# Swapping side chains in a minibinder against a DsrE family protein

The target is a DsrE family protein from Secundilactobacillus.

Target sequence: MEIKILIHVDQLDRISEMTSNLTNLLNYRTNHPDDHLAVIVVLNGDAIMATLMPSFRQRVTAFLHAPDVAFHACNNSLNSHGTNPGQLQSGVEVVEAGVVDLAIRQDRGFRYIKP

Starting binder: QFNFSEKSMIKFMQYIRKDMRKLMKKIRKYYRQKGGEADDDDDDDDDEYVTEAEAKEYRELYKSDKRRLEALEKNLKEIRRAQ

Predicted complex (target, then binder):
Amino acid sequence: MEIKILIHVDQLDRISEMTSNLTNLLNYRTNHPDDHLAVIVVLNGDAIMATLMPSFRQRVTAFLHAPDVAFHACNNSLNSHGTNPGQLQSGVEVVEAGVVDLAIRQDRGFRYIKP
Amino acid sequence: QFNFSEKSMIKFMQYIRKDMRKLMKKIRKYYRQKGGEADDDDDDDDDEYVTEAEAKEYRELYKSDKRRLEALEKNLKEIRRAQ
Repeated sequence: MEIKILIHVDQLDRISEMTSNLTNLLNYRTNHPDDHLAVIVVLNGDAIMATLMPSFRQRVTAFLHAPDVAFHACNNSLNSHGTNPGQLQSGVEVVEAGVVDLAIRQDRGFRYIKP
Repeated sequence: QFNFSEKSMIKFMQYIRKDMRKLMKKIRKYYRQKGGEADDDDDDDDDEYVTEAEAKEYRELYKSDKRRLEALEKNLKEIRRAQ
């Protein structure tokens, strides 16, 4: 079975639940090797501020090494600060508009989860 | 660096303070392990051994968080004076 999950985080106080959900998804993948998992995490709003911190990368390192998990940061949320791509944690991809990314992924069969 | 509202800045500062507390708990756990003390007061984390390399990383992350928090505190003061 192919399982496509779209995790949307726009609040800083929900990042802990995001990591819990990702842990559960990777455990599921390990326990169900015949299932194919594709997970995209979209960060916008206040949650984007966490992606600038080295501690965020340390927290999500296991997920960044997973080939079936991708992190997308909304450029419009970073727009006013002239974000340097080298300052974003390695493995976080920048997308033009987070809400557009969410719409496109849902059209492609990703199931929306807001932790 | 961000043009977030005062409320968003306060939320970010609280997030950083919470992260610093978690990092300090892991750093203290390393020193308790090194001192040979039994873990007597914590939760499920008792099974998570902290290596010397990890403790060094946690100390560097704590310093990085502290610098960010101090910069935000200064920025918030400047915004409030301008209001």

Every structure and outcome here is a computed prediction, and none comes from an assay.

## Trial 1

Q: What does S8W/Y15R/Y58T do to the starting binder, our first baseline?

A: It is far less likely to bind, by the model, and cannot be placed reliably. In the baseline, binder Ser8 hydrogen-bonds to target Asp46, while Tyr15, also in helix 1, rests against target Leu12, Ile15 and Ala50 and hydrogen-bonds to Arg59. Binder Tyr58, in helix 2, only grazes the target. Tryptophan may crowd Asp46, and arginine may suit the greasy patch poorly, but neither is tested alone.

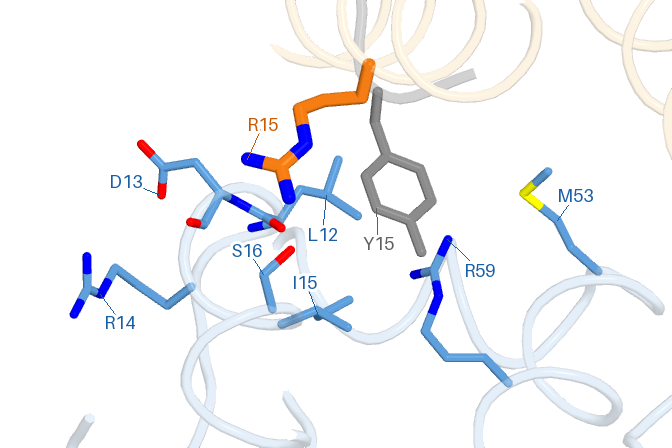
Y15R overlaid on the baseline pose, with the old side chain gray, the new one orange and target residues, including Leu12, Ile15 and Arg59, blue. The close-ups each come from a single predicted structure, whose polar contacts are dashed; the text follows the consensus of the predictions, so the two can differ.

## Trial 2

Q: How does F12L fare?

A: The swap is expected to reduce affinity. Binder Phe12, in helix 1, spans target Leu12, Met49 and Met53, whereas leucine reaches only the methionines. Elsewhere, contacts with target Asp46, Ala50 and Ser55 go, and others appear at Asp13, Leu52 and His81. The patch seems to need the ring's breadth.

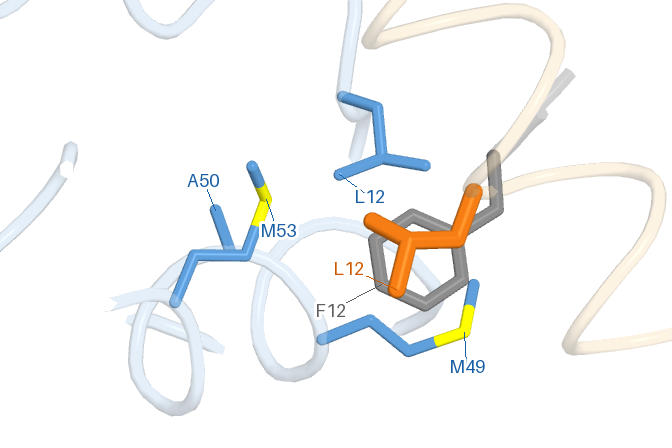
F12L beside target Leu12, Met49 and Met53.

## Trial 3

Q: What about S8Q/F12Y?

A: Binding becomes less likely, by the model, and the pose is uncertain. Glutamine lengthens the side chain that bonded to target Asp46, and tyrosine brings a hydroxyl to the nonpolar patch around target Met49. Either could be responsible.

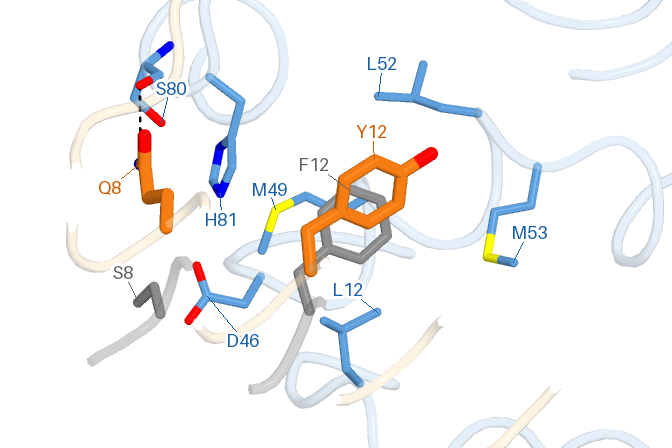
S8Q/F12Y near target Asp46, Met49 and Met53.

## Trial 4

Q: What happens with E57Y?

A: A large drop in affinity is expected. Binder Glu57, in helix 2, lies against target Gln58, and with tyrosine no dependable pose emerges. A flexible, charged side chain may suit that polar neighbor better than a rigid ring.

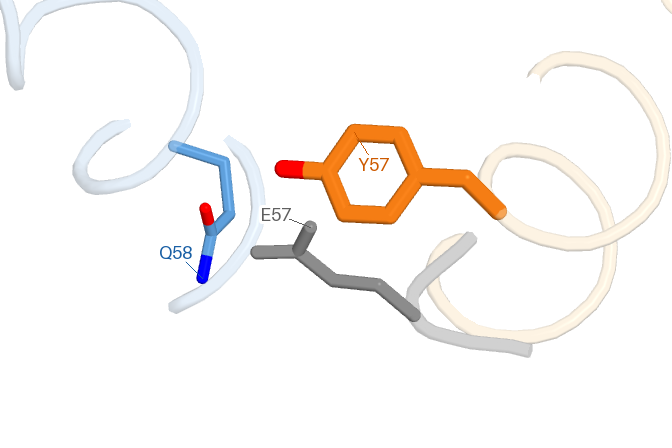
E57Y beside target Gln58.

## Trial 5

Q: How does the model treat Q1H/F12D?

A: It finds binding much less likely and settles on no clear pose. Binder Gln1, at the chain's tip, has no lasting target contact. The likelier cause is Asp12, which replaces a ring with a charge among target Leu12, Met49 and Met53.

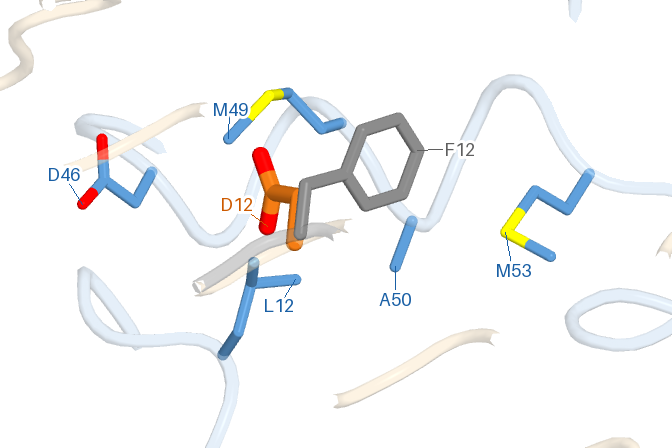
F12D overlaid on the baseline pose, near target Leu12, Met49 and Met53.

## Trial 6

Q: What does D19F do?

A: Predicted affinity falls sharply. Binder Asp19, in helix 1, hydrogen-bonds to target Ser55 and forms a salt bridge with Arg59. Phenylalanine can do neither and may be too bulky here, and the model cannot place this variant with confidence.

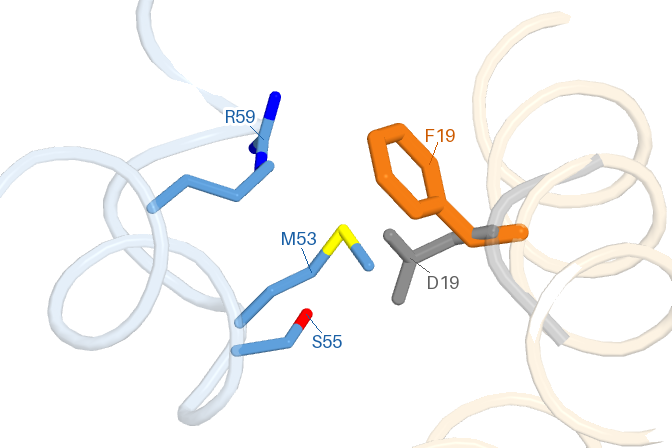
D19F near target Met53, Ser55 and Arg59.

## Trial 7

Q: Where does S64H lead?

A: It is expected to enhance affinity and becomes the baseline. In helix 2, binder Ser64 brushes target Pro54, while histidine holds no steady contact in this model. Binder Tyr15 also loses its hydrogen bond to target Arg59. The contacts do not explain the gain.

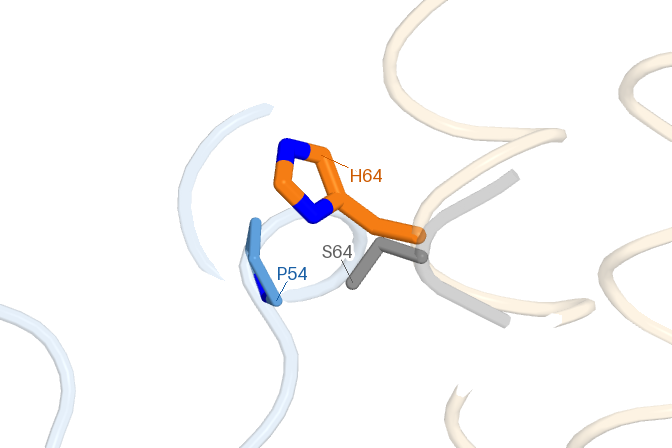
S64H beside target Pro54.

## Trial 8

Q: What comes of D19A/R68L?

A: The pair is more likely to bind, by the model, and both swaps join the baseline. Binder Ala19 gives up aspartate's hydrogen bond to target Ser55 and only skims Met53 and Ser55. In helix 2, Leu68 leans on target Met53 as arginine did, but without a charge, which may suit methionine better.

Elsewhere, binder Asp65 gains hydrogen bonds to target Ser55 and Phe4 reaches Leu52, while contacts with target Ala50 and Ser16 go. The credit cannot be divided between the swaps.

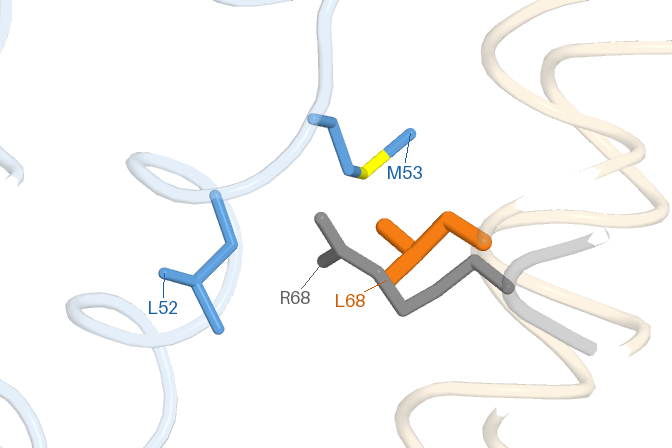
R68L beside target Leu52 and Met53.

## Trial 9

Q: How about N3Q/K22M/L68F?

A: This set is expected to reduce affinity greatly, leaving no reliable pose. Binder Asn3, in the opening loop, lightly meets target Ser80, His81 and Gly82; Lys22, in helix 1, grazes target Ser16; and Leu68 sits against Met53. A ring at 68 might crowd that methionine, but the cause is unresolved.

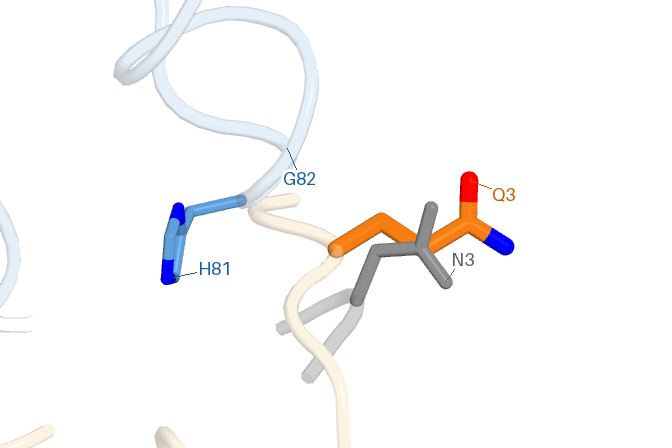
N3Q overlaid on the baseline pose, near target His81 and Gly82.

## Trial 10

Q: What is the effect of A19N?

A: The design is less likely to bind, by the model. Where alanine hardly meets the target, binder Asn19 contacts target Met53 and hydrogen-bonds to Ser55 and Arg59. Those bonds may not repay the cost of stripping water from the amide, and asparagine is also a poorer helix former.

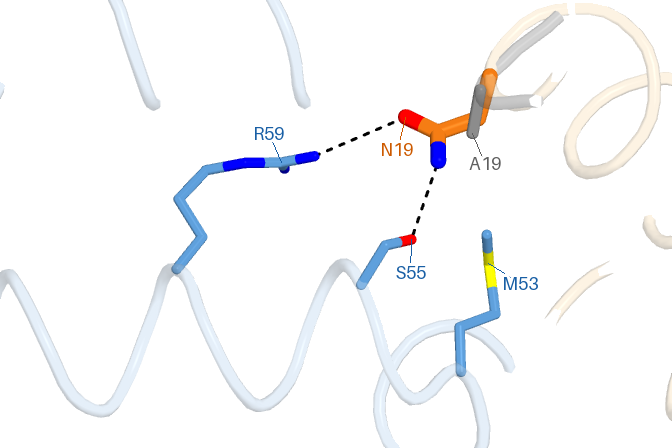
A19N among target Met53, Ser55 and Arg59.

## Trial 11

Q: What does D65M do?

A: Expected affinity drops steeply, and the pose becomes unreliable. From helix 2, binder Asp65 hydrogen-bonds to both the backbone and the side chain of target Ser55. Methionine cannot reproduce that grip, which probably anchors the helix.

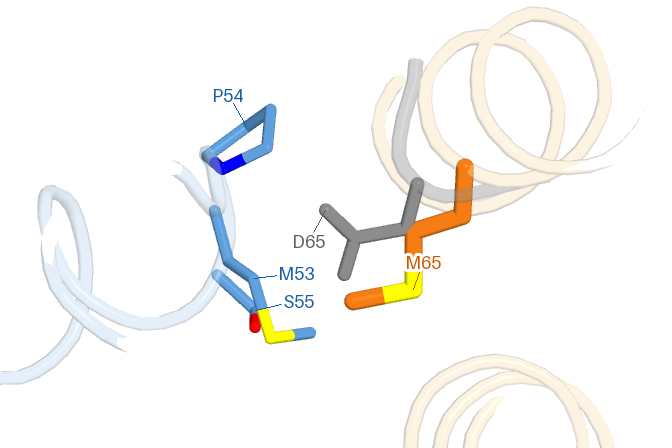
D65M near target Met53, Pro54 and Ser55.

## Trial 12

Q: How does F4L compare?

A: Predicted affinity is about the same, so the baseline stays. In the opening loop, binder Phe4 touches target Met49, Leu52 and His81, and leucine keeps all but Leu52. A smaller hydrophobic side chain appears sufficient.

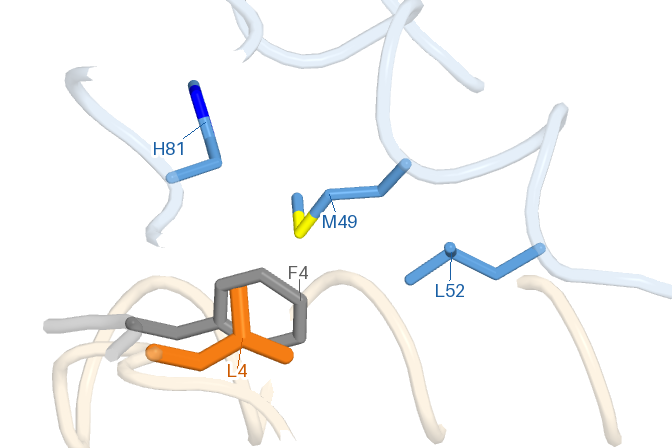
F4L near target Met49, Leu52 and His81.

## Trial 13

Q: What happens with D41P/Y49P?

A: The modelled chance of binding hardly moves, and the prolines are not kept. Both binder positions lie in the long loop, with no steady target contact before or after, which probably explains the tolerance.

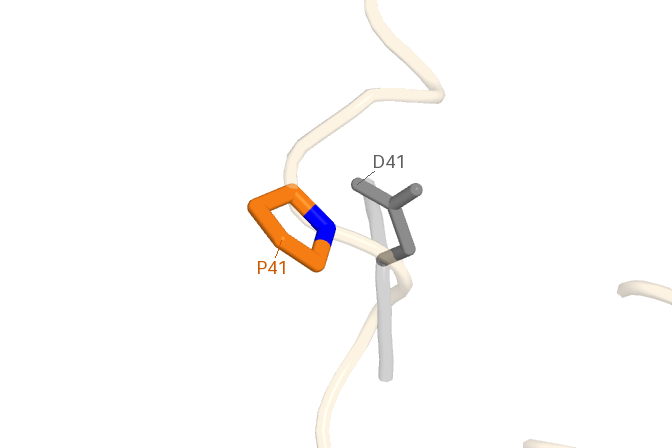
D41P, with no target residue close enough to draw.

## Trial 14

Q: What about N3L?

A: No real change in affinity is expected, and Asn3 stays. Binder Leu3 skims target His81 and Gly82 much as asparagine does, though it misses Ser80. Such light contact seems to ask little of the side chain.

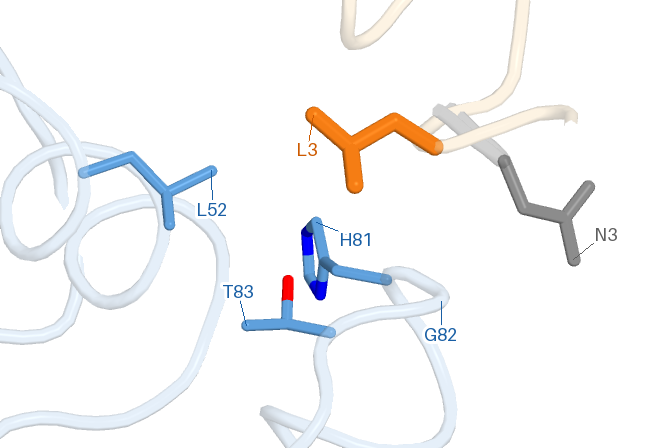
N3L near target His81 and Gly82.

## Trial 15

Q: And N3T?

A: Binding is about as likely as before, by the model, so the baseline holds. Binder Thr3 trades asparagine's glancing contacts for a firmer one with target Gly82, apparently an even exchange.

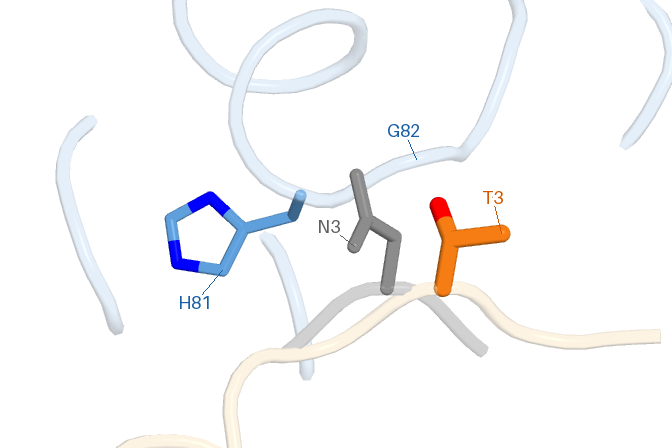
N3T beside target His81 and Gly82.

## Trial 16

Q: How does F2Y/A19V/L68M fare?

A: Expected affinity stays level, and none of the swaps is kept. Binder Tyr2 rests on target Leu52 as phenylalanine did, Val19 presses on Met53, and Met68 reaches Leu52 as well as Met53. These modest changes largely preserve nonpolar character, though they could hide offsetting effects.

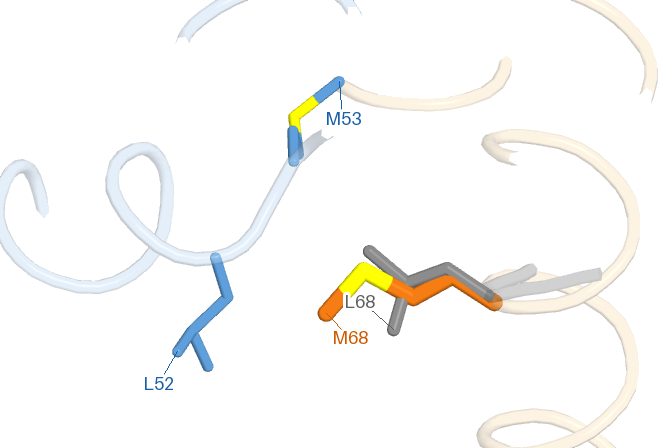
L68M beside target Leu52 and Met53.

## Trial 17

Q: What does F4N/L61H/D65Y do?

A: The model finds it far less likely to bind and offers no trustworthy pose. The binder loses the Phe4 ring from target Met49, Leu52 and His81, the helix 2 residue Leu61 from Ser55 and Gln58, and the Asp65 carboxylate from Ser55. Given trial 11, losing Asp65 might suffice, but the others may contribute.

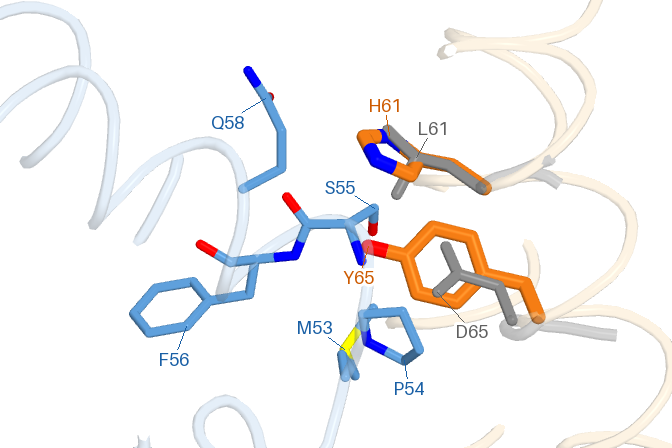
L61H/D65Y overlaid on the baseline pose, near target Pro54, Ser55 and Gln58.

## Trial 18

Q: What comes of F2W/M9L/D47Y?

A: Together they are expected to enhance affinity, giving a new baseline. Binder Phe2 sat against target Leu52, whereas Trp2 lightly touches Leu52, His81, Gly82 and Thr83. Binder Asn3 gains hydrogen bonds to the backbone of target Ser80 and His81, while Phe4 leaves Leu52.

Binder positions 9, in helix 1, and 47, in the long loop, make no steady contact before or after. A better seated opening loop may explain the gain, but no swap is isolated.

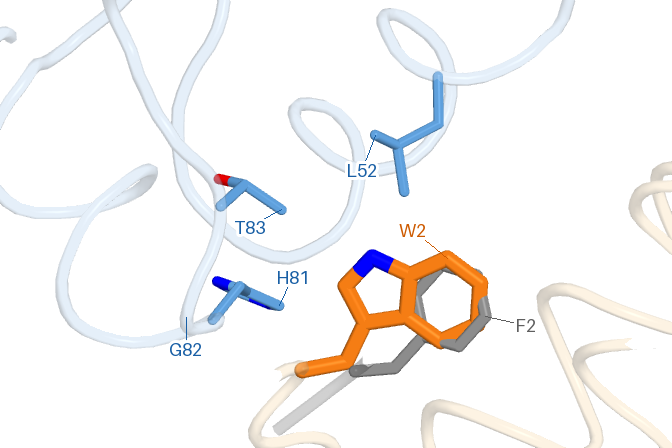
F2W near target Leu52, His81, Gly82 and Thr83.

## Trial 19

Q: What is the effect of D65P?

A: Binding is much less likely, by the model, with no convincing pose. Proline removes the hydrogen bonds from binder Asp65 to target Ser55 and may also distort helix 2.

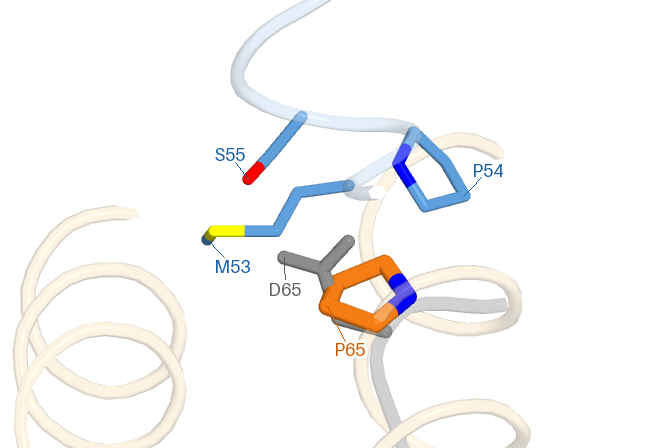
D65P overlaid on the baseline pose, near target Met53, Pro54 and Ser55.

## The best design

The trial 18 design, carrying F2W/M9L/D19A/D47Y/S64H/R68L, is the best overall. By the model, it is far more likely to bind than the start, and its interface is predicted with confidence.

Final binder: QWNFSEKSLIKFMQYIRKAMRKLMKKIRKYYRQKGGEADDDDDDDDYEYVTEAEAKEYRELYKHDKRLLEALEKNLKEIRRAQ

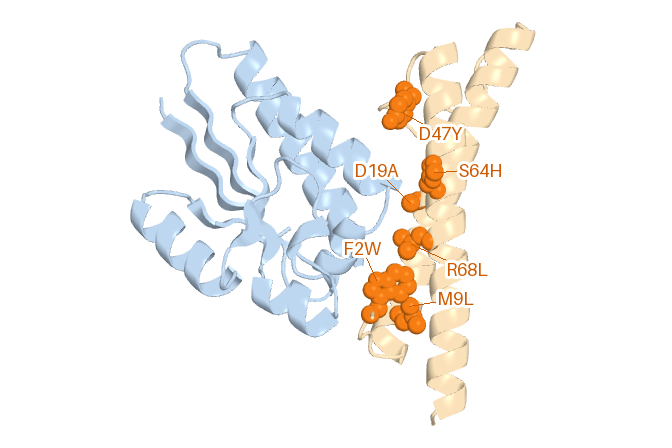
The final complex, with the target pale blue, the binder pale orange and side chains that differ from the start as orange spheres.

## What this target wants

The predictions favor hydrophobic cover over target Leu12, Ile15, Met49, Leu52 and Met53, supplied by binder Phe12, Tyr15, Ile16 and Leu68. Phenylalanine does best among the residues tried at 12, while position 4 accepts phenylalanine or leucine against target Met49 and His81.

Around that patch, they favor specific polar partners: binder Asp65 for target Ser55, Glu57 for Gln58 and, less directly tested, Ser8 for Asp46. In the final model, binder Leu61 and His64 lie against target Pro54, and Asn3 bonds to the backbone of target Ser80 and His81, although position 3 tolerated leucine and threonine earlier. Binder position 19 does well with a small nonpolar residue.

The predictions argue against replacing Asp65, shrinking or charging Phe12, putting tyrosine at 57 or phenylalanine at 19, and assuming that extra hydrogen bonds, like those of Asn19, make a better design.